# Side-chain replacements in a minibinder against a pyridoxamine 5'-phosphate oxidase family protein

The binder covers a mixed surface on its target, a pyridoxamine 5'-phosphate oxidase family protein. Strands present aromatic and other nonpolar side chains, while nearby loops and helices add arginines, glutamates and further hydrophobic groups. The binder is a helical protein of 78 residues. All structures and binding changes here are computed, with none measured in the lab.

Target sequence: MGAAEHPESPADTARRLLSRIAYATLATADSSGRPWATPVWLAARDDLTEFFWLSRPETRHSRNLAERPDLSFVVYDSTTPVGGAEALYVEAVAQQPAGGELSDAIAVFSAASVSRGERAWAEADVTGASPLRLYRARATELYVLDPDERRVRVDPRDSRSTSE

Starting binder: GPSRRELAAGLSPPDARALLDAIERGDSAQLLHMAYGSFDLDESASESARNSARLARFVRRNPDKKDELRDYLAEVLR

The two are predicted to dock like this:
């Protein structure tokens, strides 16, 4: 099915990219503003409001986020032909969720993990003695590319599938 | 550089347990996430974090050597 017959909404484009591409490249900065780029294995909530990944707190990107929680990231398909670029751009604020928010984040991350052929995750896997922690980015702005490769703002609540 | 036995000997018990459990269970997801970002662990990270990430990556790339590493990890946890 070519894109010309039934053009996707920006939100549907974002969801399709996220279903195909597991890694996002995070852009973080330390307190002096020195940038750092690191890919992470990324899970997304279906409503595009929140994104999740696992990392060791001792990694540079995690230390950066502990000092400056603002970040941006891209999900991008490097295999597309020239003129057919597809990308998702997100501006967000990241933290480690706690309490009931952690349980919810684990459920989202686990579902993405299982759908990609990995296993489900539990609270013990990301707390206490575990070397790993779960991070949550709350999106403040999202964009995708239109057919002319211009950035188009995504409204997470604007979905053709939910409007039907 | 340090041998795999030396890397294992430098692990904290929690890191050794996490790695051993992943190997015994065939938990490729755990190994992936423990290995991920190993180059992102600089001198500010603990020796254990750096070593466990390197060993997780090693096992992912060399599954035929997992029994050797299992033995070293079991020694750390005794």

Each mutant is made from, and compared with, the working design: the best one so far, initially the starting binder.

1. What happens when D40G removes an aspartate side chain from the binder's third helix? Prediction: Computed binding holds about level. D40 hydrogen-bonds to target W36 and H61 and rests against T59 and R60, whereas glycine keeps only a backbone hydrogen bond to R60. New contacts elsewhere, including a salt bridge from binder D15 to target R56, may compensate. The working design keeps D40.

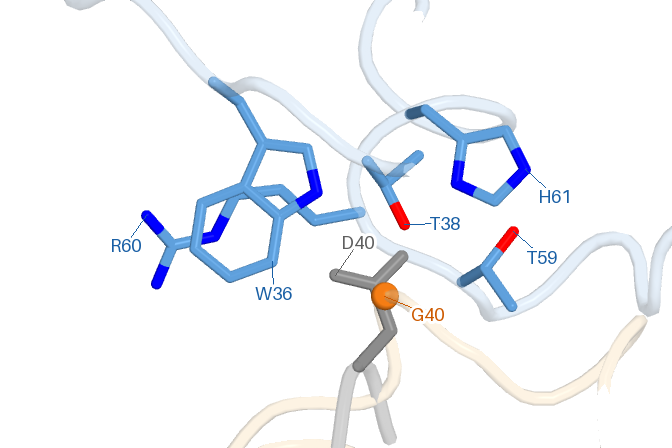
D40G beside target W36, T38, T59, R60 and H61, with the old side chain gray, the new residue orange and target residues blue. In every panel, a dashed line is a polar contact in that particular model; the text goes by what most predictions agree on, which may be fewer bonds.

2. How does M34Q+A53Y, in the third and fourth helices, fare? Prediction: Computed binding goes down, and the mutant is set aside. M34 lies against target P131 and makes a backbone hydrogen bond to target R56, which A53 grazes. Neither new residue holds a lasting contact, and the binder shifts position. Lost nonpolar packing or added bulk could be responsible.

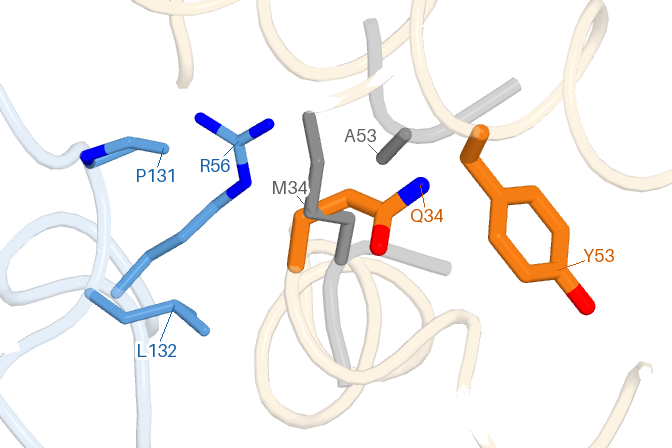
M34Q+A53Y with target R56, P131 and L132.

3. What about P14D+S44R, in the second helix and the loop after the third? Prediction: Computed binding goes up, making this the working design. D14 sits against target A129, as the proline does. R44 lies along target R63, which serine scarcely reaches, although this brings two positive charges together. The extra packing may outweigh the repulsion, but neither replacement can be credited alone.

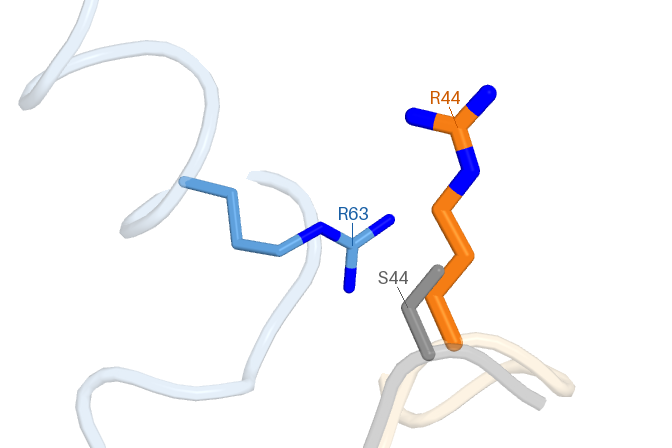
S44R next to target R63.

4. Does it matter if D40N turns the third helix's aspartate into an amide? Prediction: Computed binding falls, so D40 stays. Asparagine hydrogen-bonds to target W36 and T38 but lacks aspartate's bonds to H61, and binder Y36 loses its bond to the backbone of target P39. Since glycine is tolerated here, lost charge alone is an unlikely explanation. The amide may instead fit the site awkwardly.

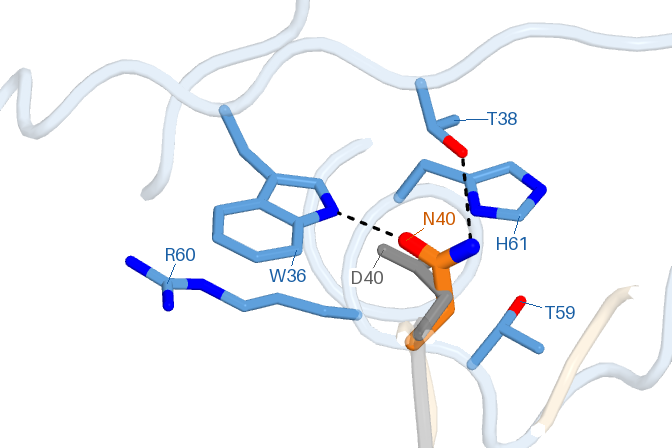
D40N among target W36, T38, T59, R60 and H61.

5. What follows from G37Q+R44E, in the third helix and the loop beyond it? Prediction: Computed binding rises, and both replacements enter the working design. Where glycine only brushes target T59, Q37 fits against S55, R56, T59 and L132 and hydrogen-bonds to the R56 backbone. E44 retains the packing with target R63 and adds a salt bridge. Filling space and pairing charges are both plausible contributions, though their shares are unknown.

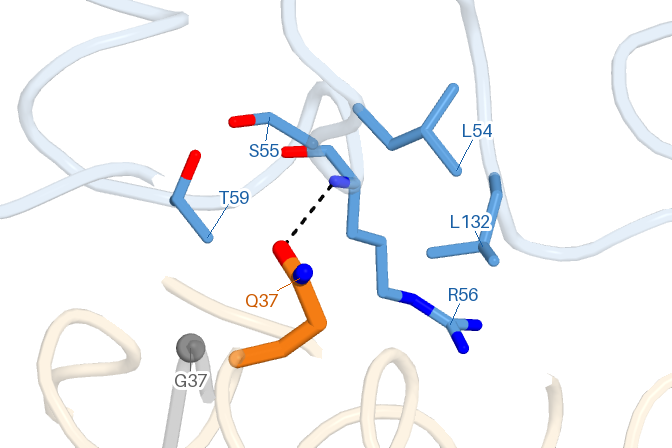
G37Q with target L54, S55, R56, T59 and L132.

6. How does the third helix take Q30R+H33F? Prediction: Computed binding goes down, and neither replacement is kept. R30 exchanges glutamine's faint contacts for a salt bridge to target D125, but sits near positively charged target R119. F33 preserves histidine's packing against target W41, L54 and W121 and adds F109 and L132, yet cannot make its hydrogen bond to E118. Either the repulsion or the missing bond could matter.

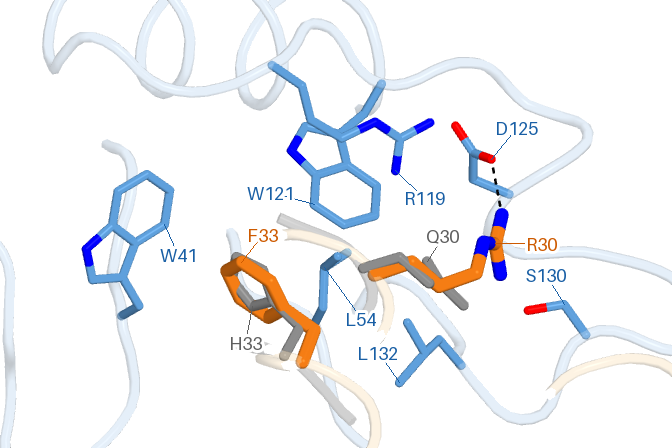
Q30R+H33F with target W41, L54, R119, W121, D125 and L132.

7. And H33F by itself? Prediction: Computed binding drops sharply, so H33 remains. Phenylalanine again meets target W41, L54 and W121 and reaches L132. However, the hydrogen bond to target E118 disappears, as do the links from binder D15 and Q37 to target R56. This largely hydrophobic site appears to prefer a ring that also offers a polar group.

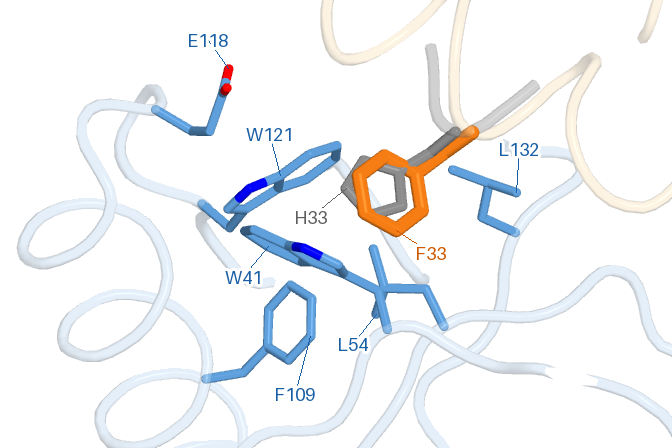
H33F among target W41, L54, F109, E118, W121 and L132.

8. What does A29Y do, earlier in the same helix? Prediction: It sends computed binding far down and is not retained. Alanine only skims target E118, R119 and W121, while tyrosine presses against W41, E118 and W121. Meanwhile binder H33 loses contact with target L54 and W121, and binder M34 with target P131. The large ring seems to gain its contacts at its neighbors' expense.

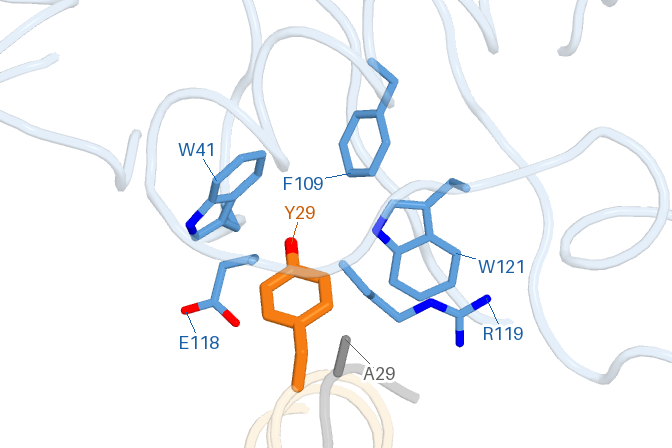
A29Y with target W41, F109, E118, R119 and W121.

9. What comes of D14A+H33F, spanning the second and third helices? Prediction: Computed binding declines, leaving the working design unchanged. A14 has only a glancing contact with target A129, where aspartate rests against it. F33 once more gains target L132 and gives up the bond to E118. The contacts do not clearly explain why the decline is milder than with H33F alone.

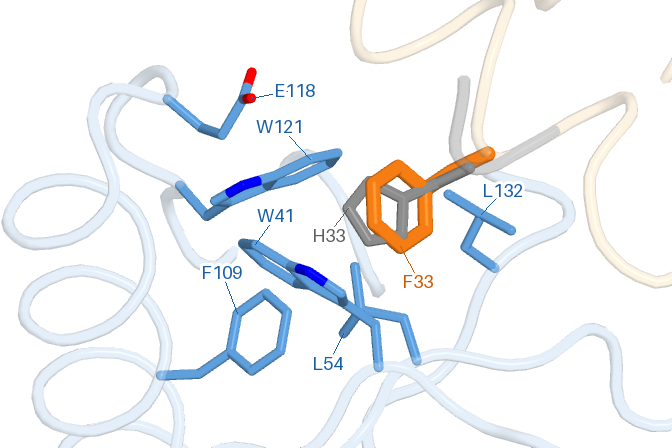
The H33F replacement of this pair, with target W41, L54, F109, E118, W121 and L132.

10. What if D42Y+A45Y puts two aromatic rings in the loop after the third helix? Prediction: There is a large fall in computed binding, and the mutant is dropped. In the working design, D42 forms a salt bridge with target R63, and A45 lightly touches target E58 and R63. The mutant cannot be placed reliably on the target, so its contacts are unknown. Lost charge pairing and crowding are only possible causes.

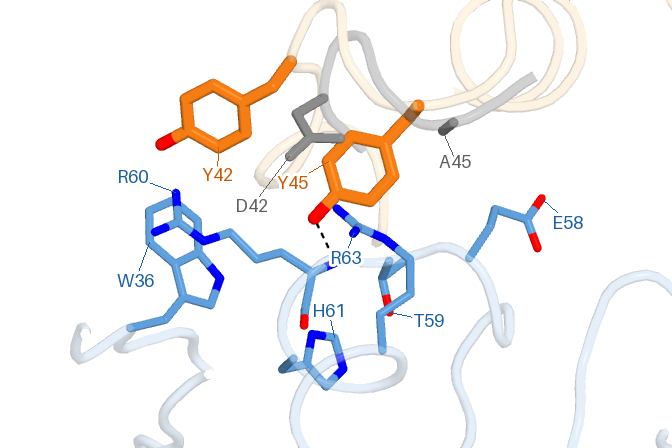
D42Y+A45Y with target W36, E58, T59, R60, H61 and R63.

11. How does D27Y, in the loop before the third helix, turn out? Prediction: Computed binding goes down steeply, and D27 stays. Aspartate forms a salt bridge with target R119, whereas tyrosine hydrogen-bonds to it and leans on both R119 and W121. The binder moves, and its H33 comes away from target W41, L54 and W121. That rearrangement probably costs more than the ring supplies.

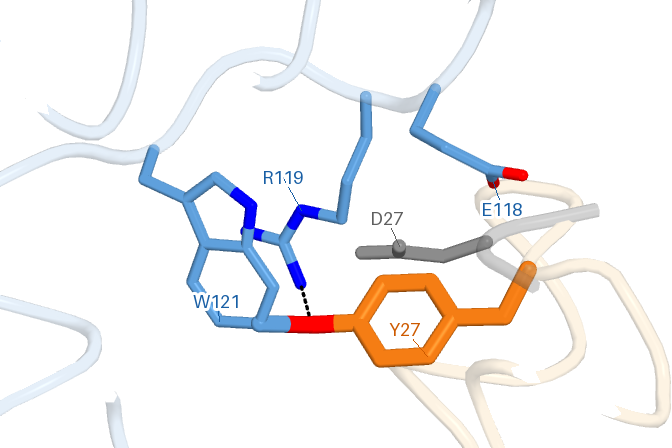
D27Y near target E118, R119 and W121, with the old binder laid onto the new pose.

12. What is the effect of two leucines in the third helix, H33L+Q37L? Prediction: Computed binding ends up much lower, and the working design stands. Of the original residues' target partners, L33 retains only W121 and L37 only S55. The hydrogen bonds to target E118 and the R56 backbone are gone. Leucine presumably lacks the shape or polarity needed at one or both positions.

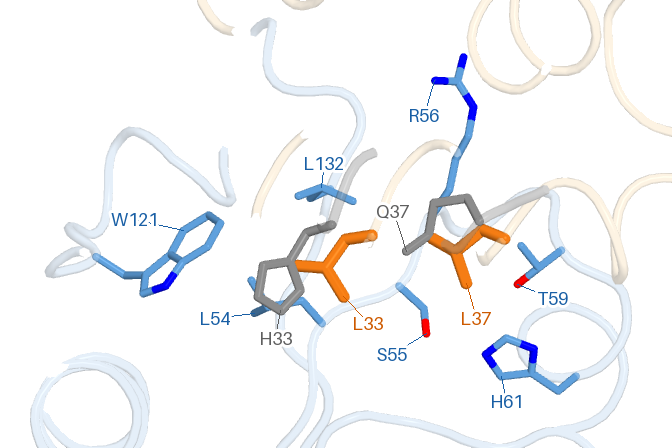
H33L+Q37L with target L54, S55, R56, T59, W121 and L132.

13. What does a new charge in the third helix, L32E, bring? Prediction: Computed binding moves down, so L32 is kept. Leucine just grazes target E118, and glutamate just grazes target Y23. Such faint contacts explain little, although an acid near target E118 could be unfavorable.

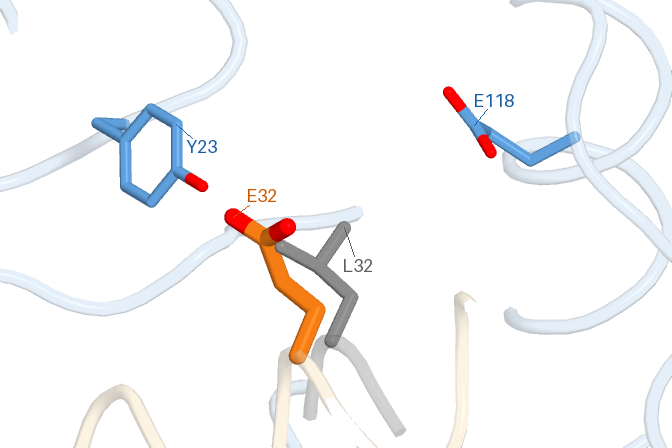
L32E with target Y23 and E118.

14. How about Q30F, also in the third helix? Prediction: Computed binding goes up, and F30 joins the working design. Glutamine makes only marginal contact with target R119, W121, P131 and L132, while phenylalanine settles against the last three. These form a nonpolar patch, and covering it with an aromatic ring likely accounts for the gain.

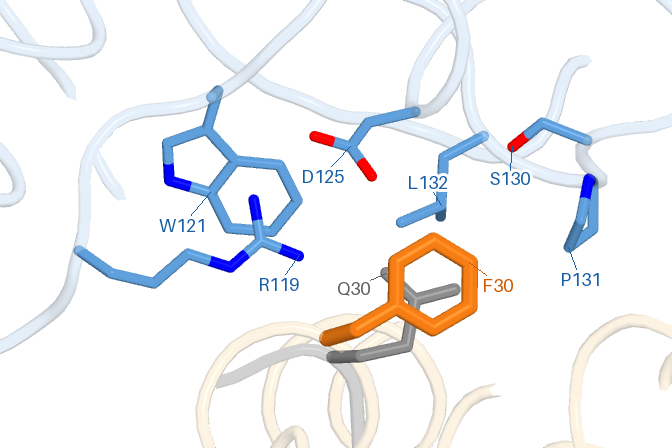
Q30F with target R119, W121, D125, S130, P131 and L132.

15. Where does F30R+Q37V, in that same helix, lead? Prediction: Computed binding falls a long way, and neither replacement is adopted. R30 trades the nonpolar patch for a salt bridge to target D125 and a hydrogen bond to S130, close to the like charge of R119. V37 touches only target T59, without glutamine's wider packing or its bond to the R56 backbone. Both losses may contribute.

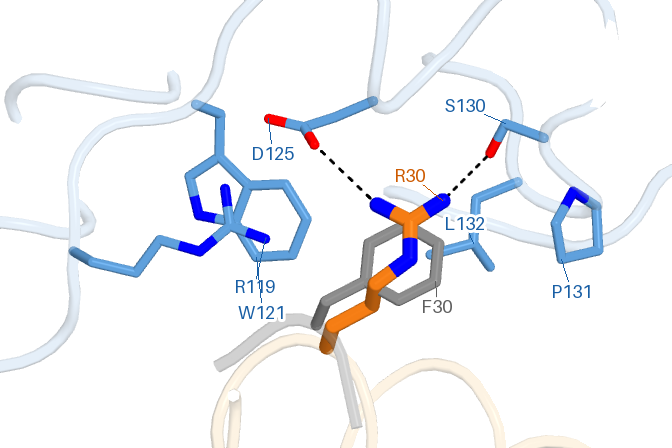
F30R with target R119, W121, D125, S130, P131 and L132.

The best design overall is mutant 14, which differs from the start by P14D+Q30F+G37Q+S44E. Its computed binding is far above that of the starting binder, and its interface is predicted with confidence.

Final binder: GPSRRELAAGLSPDDARALLDAIERGDSAFLLHMAYQSFDLDEEASESARNSARLARFVRRNPDKKDELRDYLAEVLR

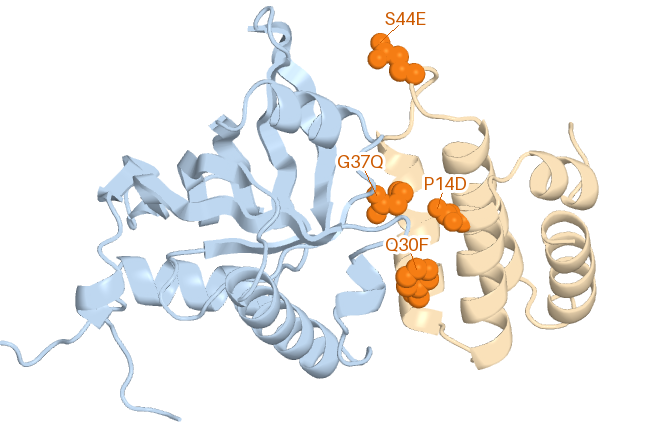
The whole final complex, with the target pale blue, the binder pale orange and the side chains that differ from the start as orange spheres.

The predictions favor an interface carried by the binder's third helix and its flanking loops. Position 30 does best with a nonpolar ring against target W121, P131 and L132. Position 33 favors histidine, which fits among target W41, L54 and W121 while hydrogen-bonding to E118. Glutamine at 37 reaches the backbone of target R56, though it is only ever tested alongside another replacement. Binder M34 and Y36 add packing against target P131 and Y23, respectively. At 40, aspartate bonds to target W36 and H61, and glycine does about as well.

In the loops, the favored design has acids at 27, facing target R119, and at 42 and 44, facing target R63. The predictions argue against tyrosine at binder positions 27 or 29, glutamate at 32, phenylalanine at 33 and asparagine at 40. Paired replacements also cast doubt on arginine at 30, leucine or valine at 37, and tyrosines at 42 and 45. On this surface, added bulk is favored where it fills an underused site while preserving the neighboring hydrogen bonds and packing.